# Redesigning a minibinder for an ABC-type transport auxiliary lipoprotein

The target was an ABC-type transport auxiliary lipoprotein component domain-containing protein from Rhodospirillales.

Target sequence: MISLDRRAMIALTTAGAALAACSSPNPRLYTLAPAPGVVQGRGPHVVLLHQVAIARYLERPEIVRSSEHYRLDVMANDTWGEPLSAMIGRVLAENLSQRLPGTTFVTSDSAISAKENAAVGVNILRMDLDATRTLILAAQASVTFIEPERPGLMRSLRTTVPVPSGRIAEEVRAMSIALGRLADEIAVMLHEPPRPPPPRPAHRARHRH

Starting binder sequence: GEAEYQRRINEALARYVESNSPEDYDAVLDVFEAGKAEATPRQAERRMRELYRRLRGHLLRRRAAA

Predicted complex (target, then binder):
């Protein structure tokens, strides 16, 4: 039988454990930010950006820090401020508008019904740290040209950003940088018209009269 | 339709909330993804945001109870 002092110690220990469990801090909220790049050439007039698809392991409120060693490092205390696929879509639309200022980008949640000249699809296949604390962004991007209709493009895109600290805030910054680089590549895909190349580098031939 | 999706997602979420198992989490995502085929883009966006709020709400309640 426990003495009164031991009963009090057990009760205090039990109560202390319960209080610690109930006092767990609220998760931090994170957002992605646009990353400006070089303004590029003219793209289509109106481009629809489809809802971004993300890999299944990323479809959660928690930030996934790493997927190395056959284990997901899911951060219980660090969450996205909105659905990750929606956040990526918003940031990509903003990044693309900055790179192609003559192009109007519309998203799937737009109230504006515009006839798009092209459509962009994005699949995020990986977005987390590797074993060397380097952010890996692996994605597939597709462009469908609607008006005028012409053959589309599809590319697999991969970029890396070092995160030597391994801290979530630095990883989120790296994700934002990587999404800027993804937007650079998508912008290139959008403004490469399917025109035959000039017969050769035409020194003054096109300006003669 | 919308009523069928709401029934299925509510059932899947209820199982996940009770079990906290990865299998039931995957079942929630399966219902959500299957519903996309019949949804307009705006419906799919609203469903995604609602699902996210419910999953995050569950995470917060789970942490408060731990």
């Amino acid at each position: 039988m426990i003495s009164l002092d031991r009963r009090a110690m057990i009760a205090l220990t039990t109560a202390g454990a319960a209080l610690a469990a109930c006092s767990s801090p609220n998760p931090r909220l994170y957002t992605l930010a646009p990353a400006p790049g070089v303004v590029q050439g003219r793209g289509p007039h109106v481009v629809l950006l489809h809802q971004v698809a993300i890999a299944r392991y990323l479809e959660r409120p928690e930030i996934v820090r790493s997927s190395e060693h056959y284990r997901l490092d899911v951060m219980a205390n660090d969450t996205w401020g909105e659905p990750l696929s929606a956040m990526i879509g918003r940031v990509l639309a903003e990044n693309l508008s900055q790179r192609l200022p003559g192009t109007t980008f519309v998203t799937s949640d737009s109230a504006i019904s515009a006839k798009e000249n092209a459509a962009v699809g994005v699949n995020i296949l990986r977005m987390d740290l590797d074993a060397t604390r380097t952010l890996i962004l692996a994605a597939q991007a597709s462009v469908t040209f609607i008006e005028p209709e012409r053959p589309g493009l599809m590319r697999s895109l991969r970029t890396t950003v070092p995160v030597p600290s391994g801290r979530i805030a630095e990883e989120v910054r790296a994700m934002s940088i990587a999404l800027g680089r993804l937007a650079d590549e998508i912008a290139v895909m959008l403004h490469e018209p399917p025109r035959p190349p000039p017969p050769r580098p035409a020194h003054r031939a096109r300006h003669r009269h | 339709g919308e009523a069928e999706y709401q029934r299925r997602i509510n059932e899947a979420l209820a199982r996940y909330v009770e079990s906290n198992s990865p299998e039931d989490y995957d079942a929630v995502l399966d219902v959500f993804e299957a519903g996309k085929a019949e949804a307009t883009p705006r419906q799919a966006e609203r469903r995604m945001r609602e699902l996210y709020r419910r999953l995050r709400g569950h995470l917060l309640r789970r942490r408060a109870a731990a």

All structures and binding outcomes here are computed predictions, with no experimental measurements behind them.

## Trial 1: R56Q

Binder Arg56, in helix 3, lay against target Leu29 and Pro61 and hydrogen-bonded to Thr79. Replacing it with glutamine caused a large predicted loss against the parent, the best design so far and here the starting sequence. The variant could not be placed reliably on the target. Glutamine is shorter and offers less hydrocarbon surface, which may have left this patch poorly covered.

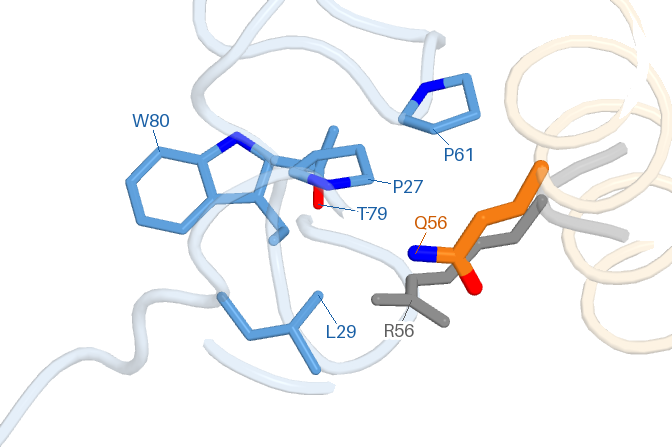
R56Q near target Leu29, Pro61 and Thr79, with the old side chain in gray, the new one in orange and target residues in blue. Only one of the repeated predictions is pictured each time, with dashes for its possible hydrogen bonds; the text follows the consensus of the predictions, so the two can differ.

## Trial 2: M48Q

Met48, also in binder helix 3, rested on target Pro83 and Ala86. With glutamine there, predicted affinity was essentially unchanged, and the parent stayed. Gln48 still touched Pro83 but exchanged the Ala86 contact for a hydrogen bond to target Ser85. The polar interaction plausibly offset the lost packing.

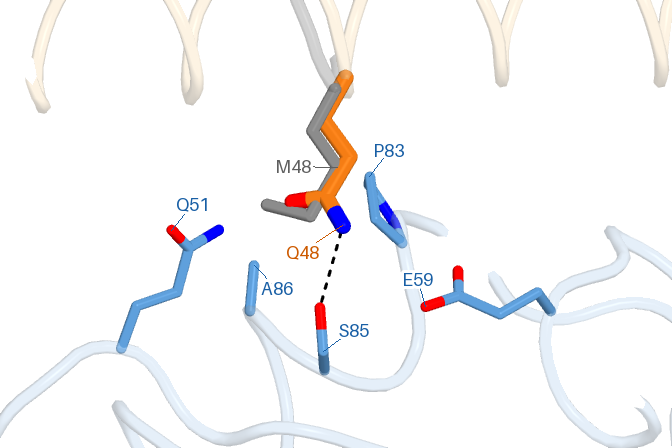
M48Q beside target Pro83, Ser85 and Ala86.

## Trial 3: Y52R

The ring of binder Tyr52, in helix 3, met target Pro61, Glu82 and Pro83, and the residue hydrogen-bonded to the Trp80 backbone. Arginine in its place was strongly disfavored by the calculation, and no dependable binding mode emerged. Despite the nearby glutamate, a flexible charged chain was probably a poor replacement for a flat ring against two prolines.

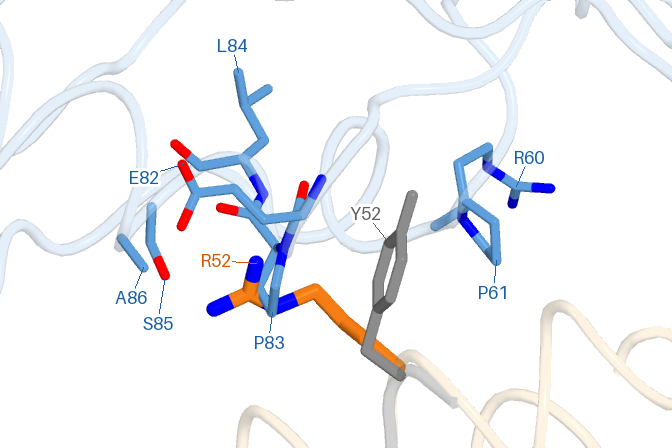
Y52R, overlaid on the parent's pose, near target Pro61, Glu82 and Pro83.

## Trial 4: Y52H

Histidine was next tried in place of binder Tyr52, which contacted target Pro61, Glu82, Pro83 and the Trp80 backbone. The modelled interface improved greatly, and this variant became the parent.

His52 preserved all those interactions and also packed against Trp80. Elsewhere, binder Arg42 reached target Ala111. A smaller ring that can still donate a hydrogen bond may sit more snugly among these residues, though the modest contact changes do not fully explain so large a gain.

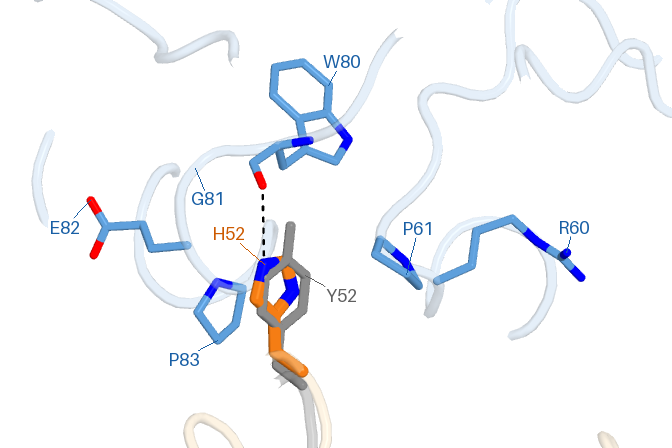
Y52H among target Pro61, Trp80, Glu82 and Pro83.

## Trial 5: L59Y

Binder Leu59, farther along helix 3, leaned on target Glu62. Substituting tyrosine made the design far less likely to bind, by the model, which found no convincing arrangement of the complex. The longer, rigid side chain may not have fitted where leucine did.

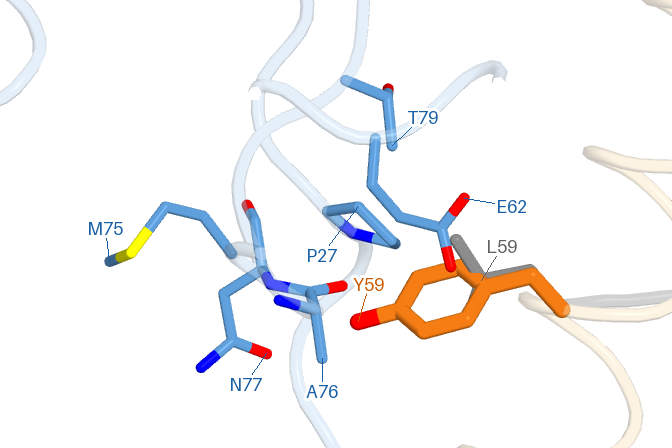
L59Y, overlaid on the parent's pose, near target Glu62, Asn77 and Thr79.

## Trial 6: E45R

Glu45 in binder helix 3 touched target Asp109, putting two negative charges close together. When arginine reversed the binder's charge there, predicted affinity fell, and the substitution was dropped.

Arg45 did form a salt bridge with Asp109, and binder Pro41 gained a contact with the same residue. However, binder Arg42 lost its packing on Asp109 and Ala111, and binder Arg63 lost a hydrogen bond to the target's Pro25 backbone. The new ion pair apparently cost more in existing contacts than it returned.

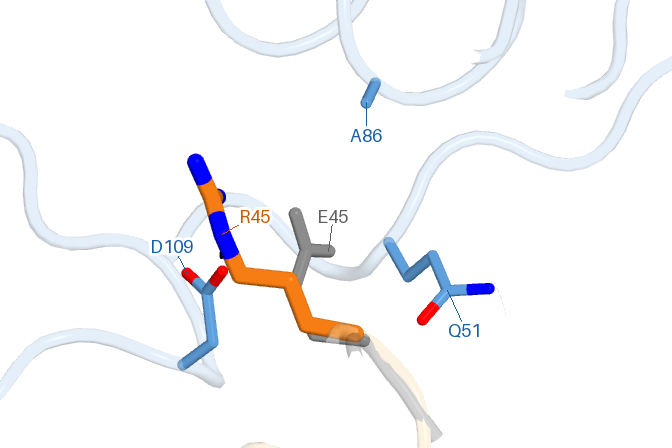
E45R with target Gln51, Ala86 and Asp109.

## Trial 7: R63T

Near the end of helix 3, binder Arg63 lay on target Pro27 and hydrogen-bonded to Asn77 and the Pro25 backbone. Shortening it to threonine made no appreciable difference to predicted binding, so arginine was kept. Thr63 only grazed target Ala76 and Asn77, and the contact between binder Arg42 and target Ala111 disappeared. The arginine's interactions at this edge therefore seemed to contribute little.

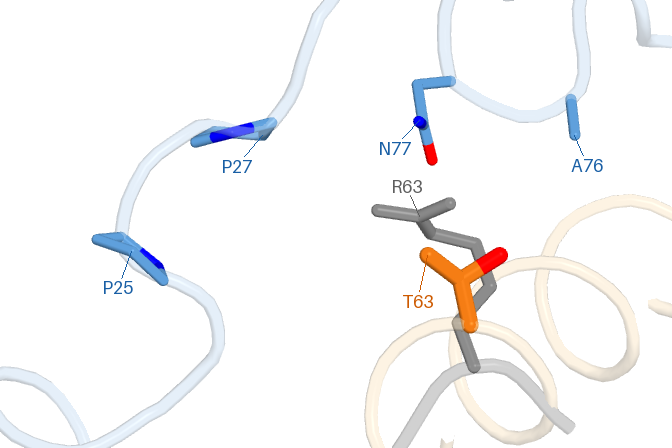
R63T near target Pro25, Pro27, Ala76 and Asn77.

## Trial 8: R49Y

Binder Arg49, in helix 3, formed a salt bridge with target Glu82 and touched Pro83. Changing it to tyrosine brought a predicted gain, and the new parent carried R49Y/Y52H.

Tyr49 hydrogen-bonded to Glu82 and packed against Glu82, Pro83 and Ala86, while binder Met48 picked up target Gln51. Tyrosine probably suited this mixed surface because its hydroxyl gave the carboxylate a partner while its ring covered the nonpolar neighbors.

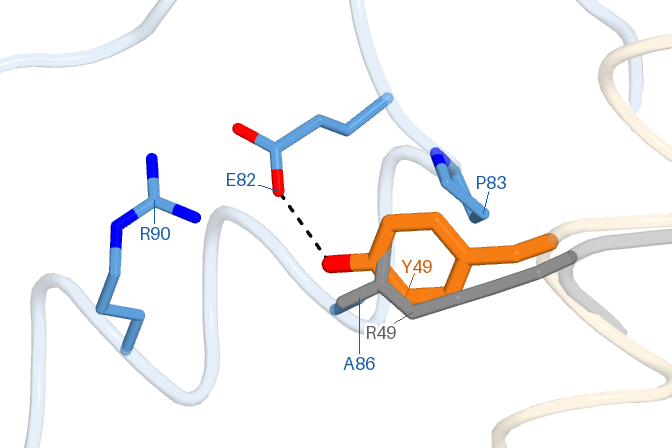
R49Y beside target Glu82, Pro83 and Ala86.

## Trial 9: R56M

Methionine replaced binder Arg56, which covered target Leu29 and Pro61 and hydrogen-bonded to Thr79. The calculation rated the variant about level with the parent, which was retained.

Met56 packed only against Thr79, so neither the charge nor the hydrogen bond appeared essential. Together with the glutamine result, obtained in an earlier parent, this suggested that a long side chain with a substantial nonpolar portion mattered more.

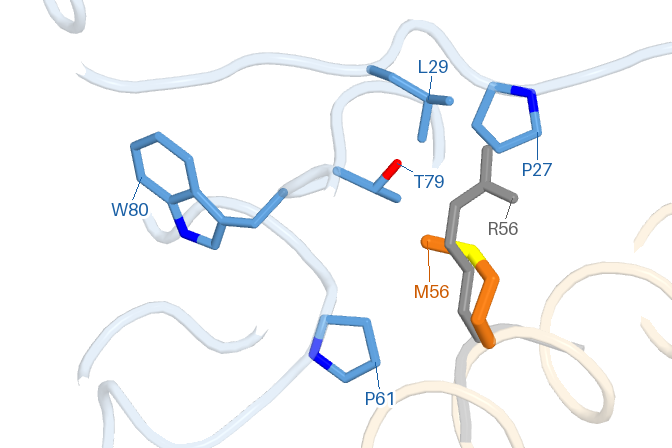
R56M near target Leu29, Pro61 and Thr79.

## Trial 10: R63W

In this parent, binder Arg63 touched target Pro27 and Ala76 and hydrogen-bonded to Asn77. With tryptophan at the position, the modelled interface deteriorated severely, leaving the binder's placement uncertain. Since small threonine had been tolerated, the likely cause was the bulk and rigidity of the indole rather than the loss of arginine.

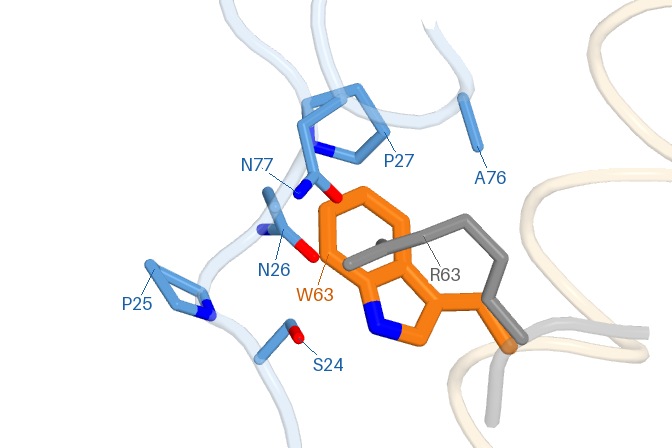
R63W, overlaid on the parent's pose, near target Pro27, Ala76 and Asn77.

## Trial 11: H52L

Binder His52 nestled among target Pro61, Trp80, Glu82 and Pro83, with a hydrogen bond to the Trp80 backbone. Predicted affinity fell steeply when it became leucine, and no well-defined complex was obtained. Leucine is neither flat nor able to hydrogen-bond through its side chain. Tyrosine and histidine offer both features, so the site seemed to prefer a polar aromatic ring.

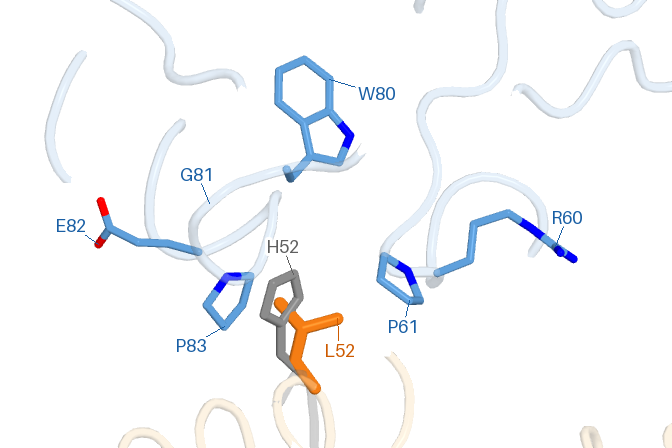
H52L, overlaid on the parent's pose, among target Pro61, Trp80, Glu82 and Pro83.

## Trial 12: L60F

Leu60 in binder helix 3 sat against target Pro27. Enlarging it to phenylalanine produced a large predicted loss.

The binder shifted on the target, and Phe60 ended up on a different patch, at Gln51 and Ala53. Binder Leu29, Met48 and Tyr49 lost their packing against target Glu59, Gln51 and Glu82, respectively. The ring may have been too large to lie beside Pro27 in the original orientation.

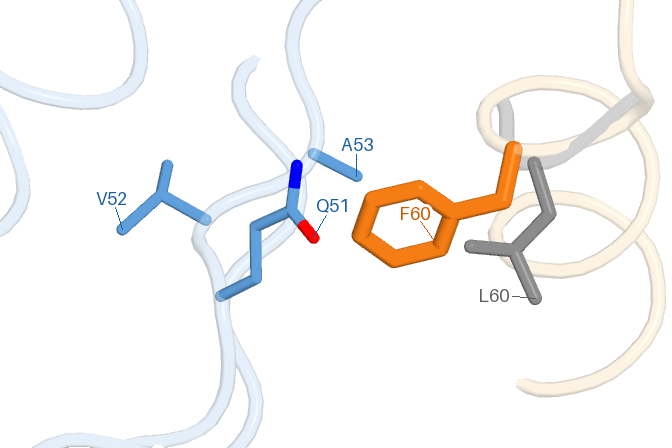
L60F, with the parent overlaid on the variant's pose, near target Gln51, Val52 and Ala53.

## Trial 13: Y25R

In helix 2, binder Tyr25 packed against target Arg60 and hydrogen-bonded to the Glu59 backbone. The calculation heavily disfavored arginine here and gave no trustworthy model of the complex. The substitution removed an aromatic partner for target Arg60 and would have put a like charge beside it. Either effect could account for the loss.

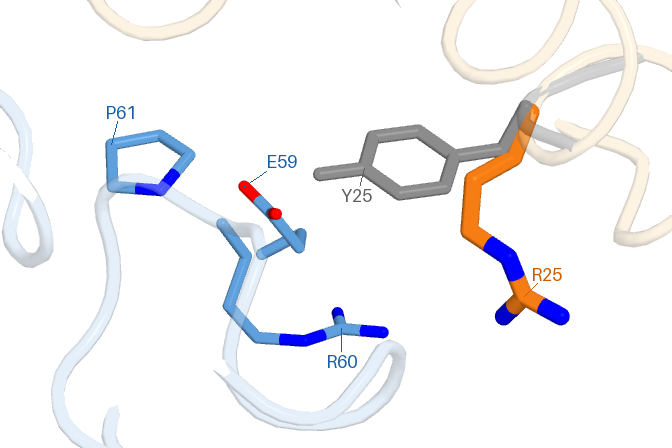
Y25R, overlaid on the parent's pose, beside target Glu59, Arg60 and Pro61.

## Trial 14: K36R

Binder Lys36, in helix 2, made no consistent contact with the target. Exchanging it for arginine left the design less likely to bind, by the model, and the parent was kept. Arg36 hydrogen-bonded to target Gln51, but binder Met48 no longer touched that residue. The two side chains may have competed for Gln51, making the new bond a poor trade.

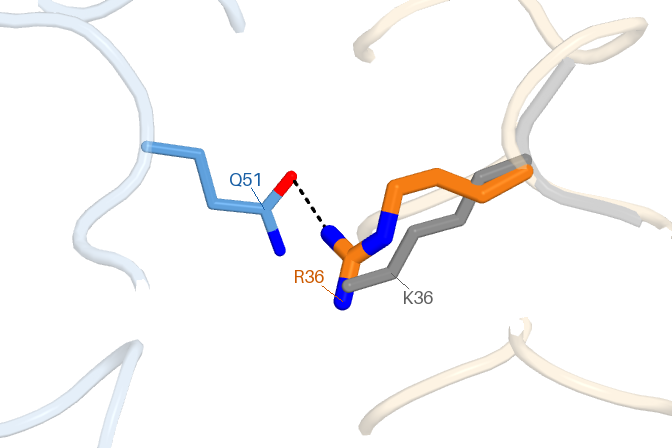
K36R, with the parent overlaid on the variant's pose, next to target Gln51.

## Trial 15: L55K

Leu55 in binder helix 3 packed against target Pro61. Lysine at this position led to a major predicted loss, with no credible bound orientation. Although target Glu62 was nearby, a charged amine probably could not replace leucine's nonpolar contact with the proline ring.

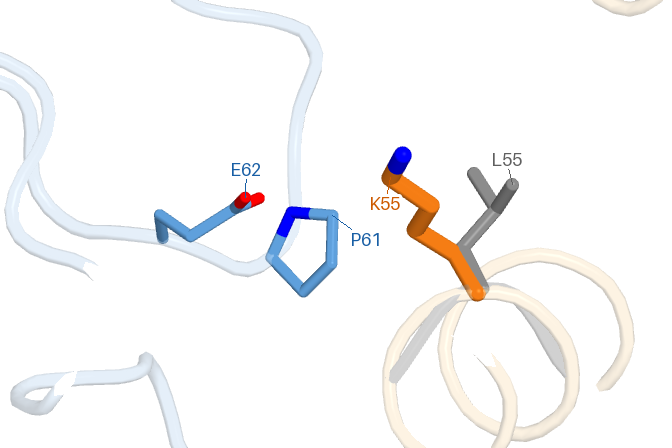
L55K, overlaid on the parent's pose, near target Pro61 and Glu62.

## The resulting design

The best design overall was R49Y/Y52H. The calculation strongly favored it over the starting binder and modelled its interface with confidence.

Final binder sequence: GEAEYQRRINEALARYVESNSPEDYDAVLDVFEAGKAEATPRQAERRMYELHRRLRGHLLRRRAAA

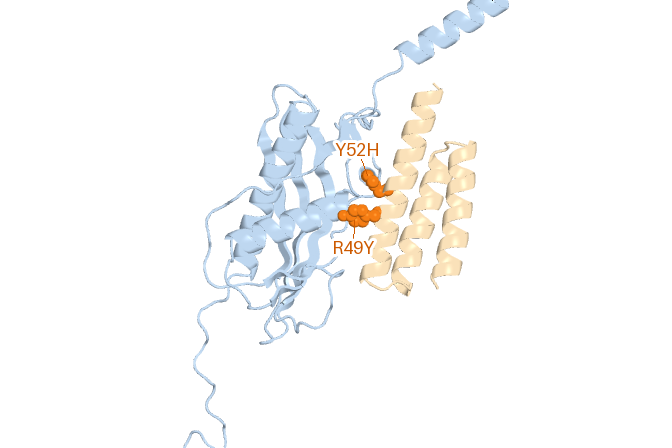
The whole final complex, with the target in pale blue, the binder in pale orange and the side chains changed by R49Y/Y52H as orange spheres.

## What this target wants from a binder

The predictions favor close, largely uncharged coverage of target Pro61 and the Trp80 to Ala86 stretch by binder helix 3. That means a compact polar ring at binder position 52, where histidine did best, and tyrosine at 49 to combine packing with a hydrogen bond to target Glu82. Leucine is favored over lysine at 55 and over the aromatic residues tried at 59 and 60. Position 56 appears to need length and hydrocarbon surface, supplied by arginine or methionine but not glutamine.

On binder helix 2, the predictions favor keeping Tyr25 against target Arg60. Binder Asp26 and Asp30 formed salt bridges with target Arg56 in both the starting and final models, though their importance was not tested. There was some freedom at binder position 48, which accepted glutamine, and at 63, which accepted threonine.

The calculations argue against larger rings at binder positions 59, 60 and 63, and against positive charges at 25, 52 and 55. They also discourage adding a salt bridge or hydrogen bond at the expense of existing contacts, as arginine appeared to do at 45 and 36.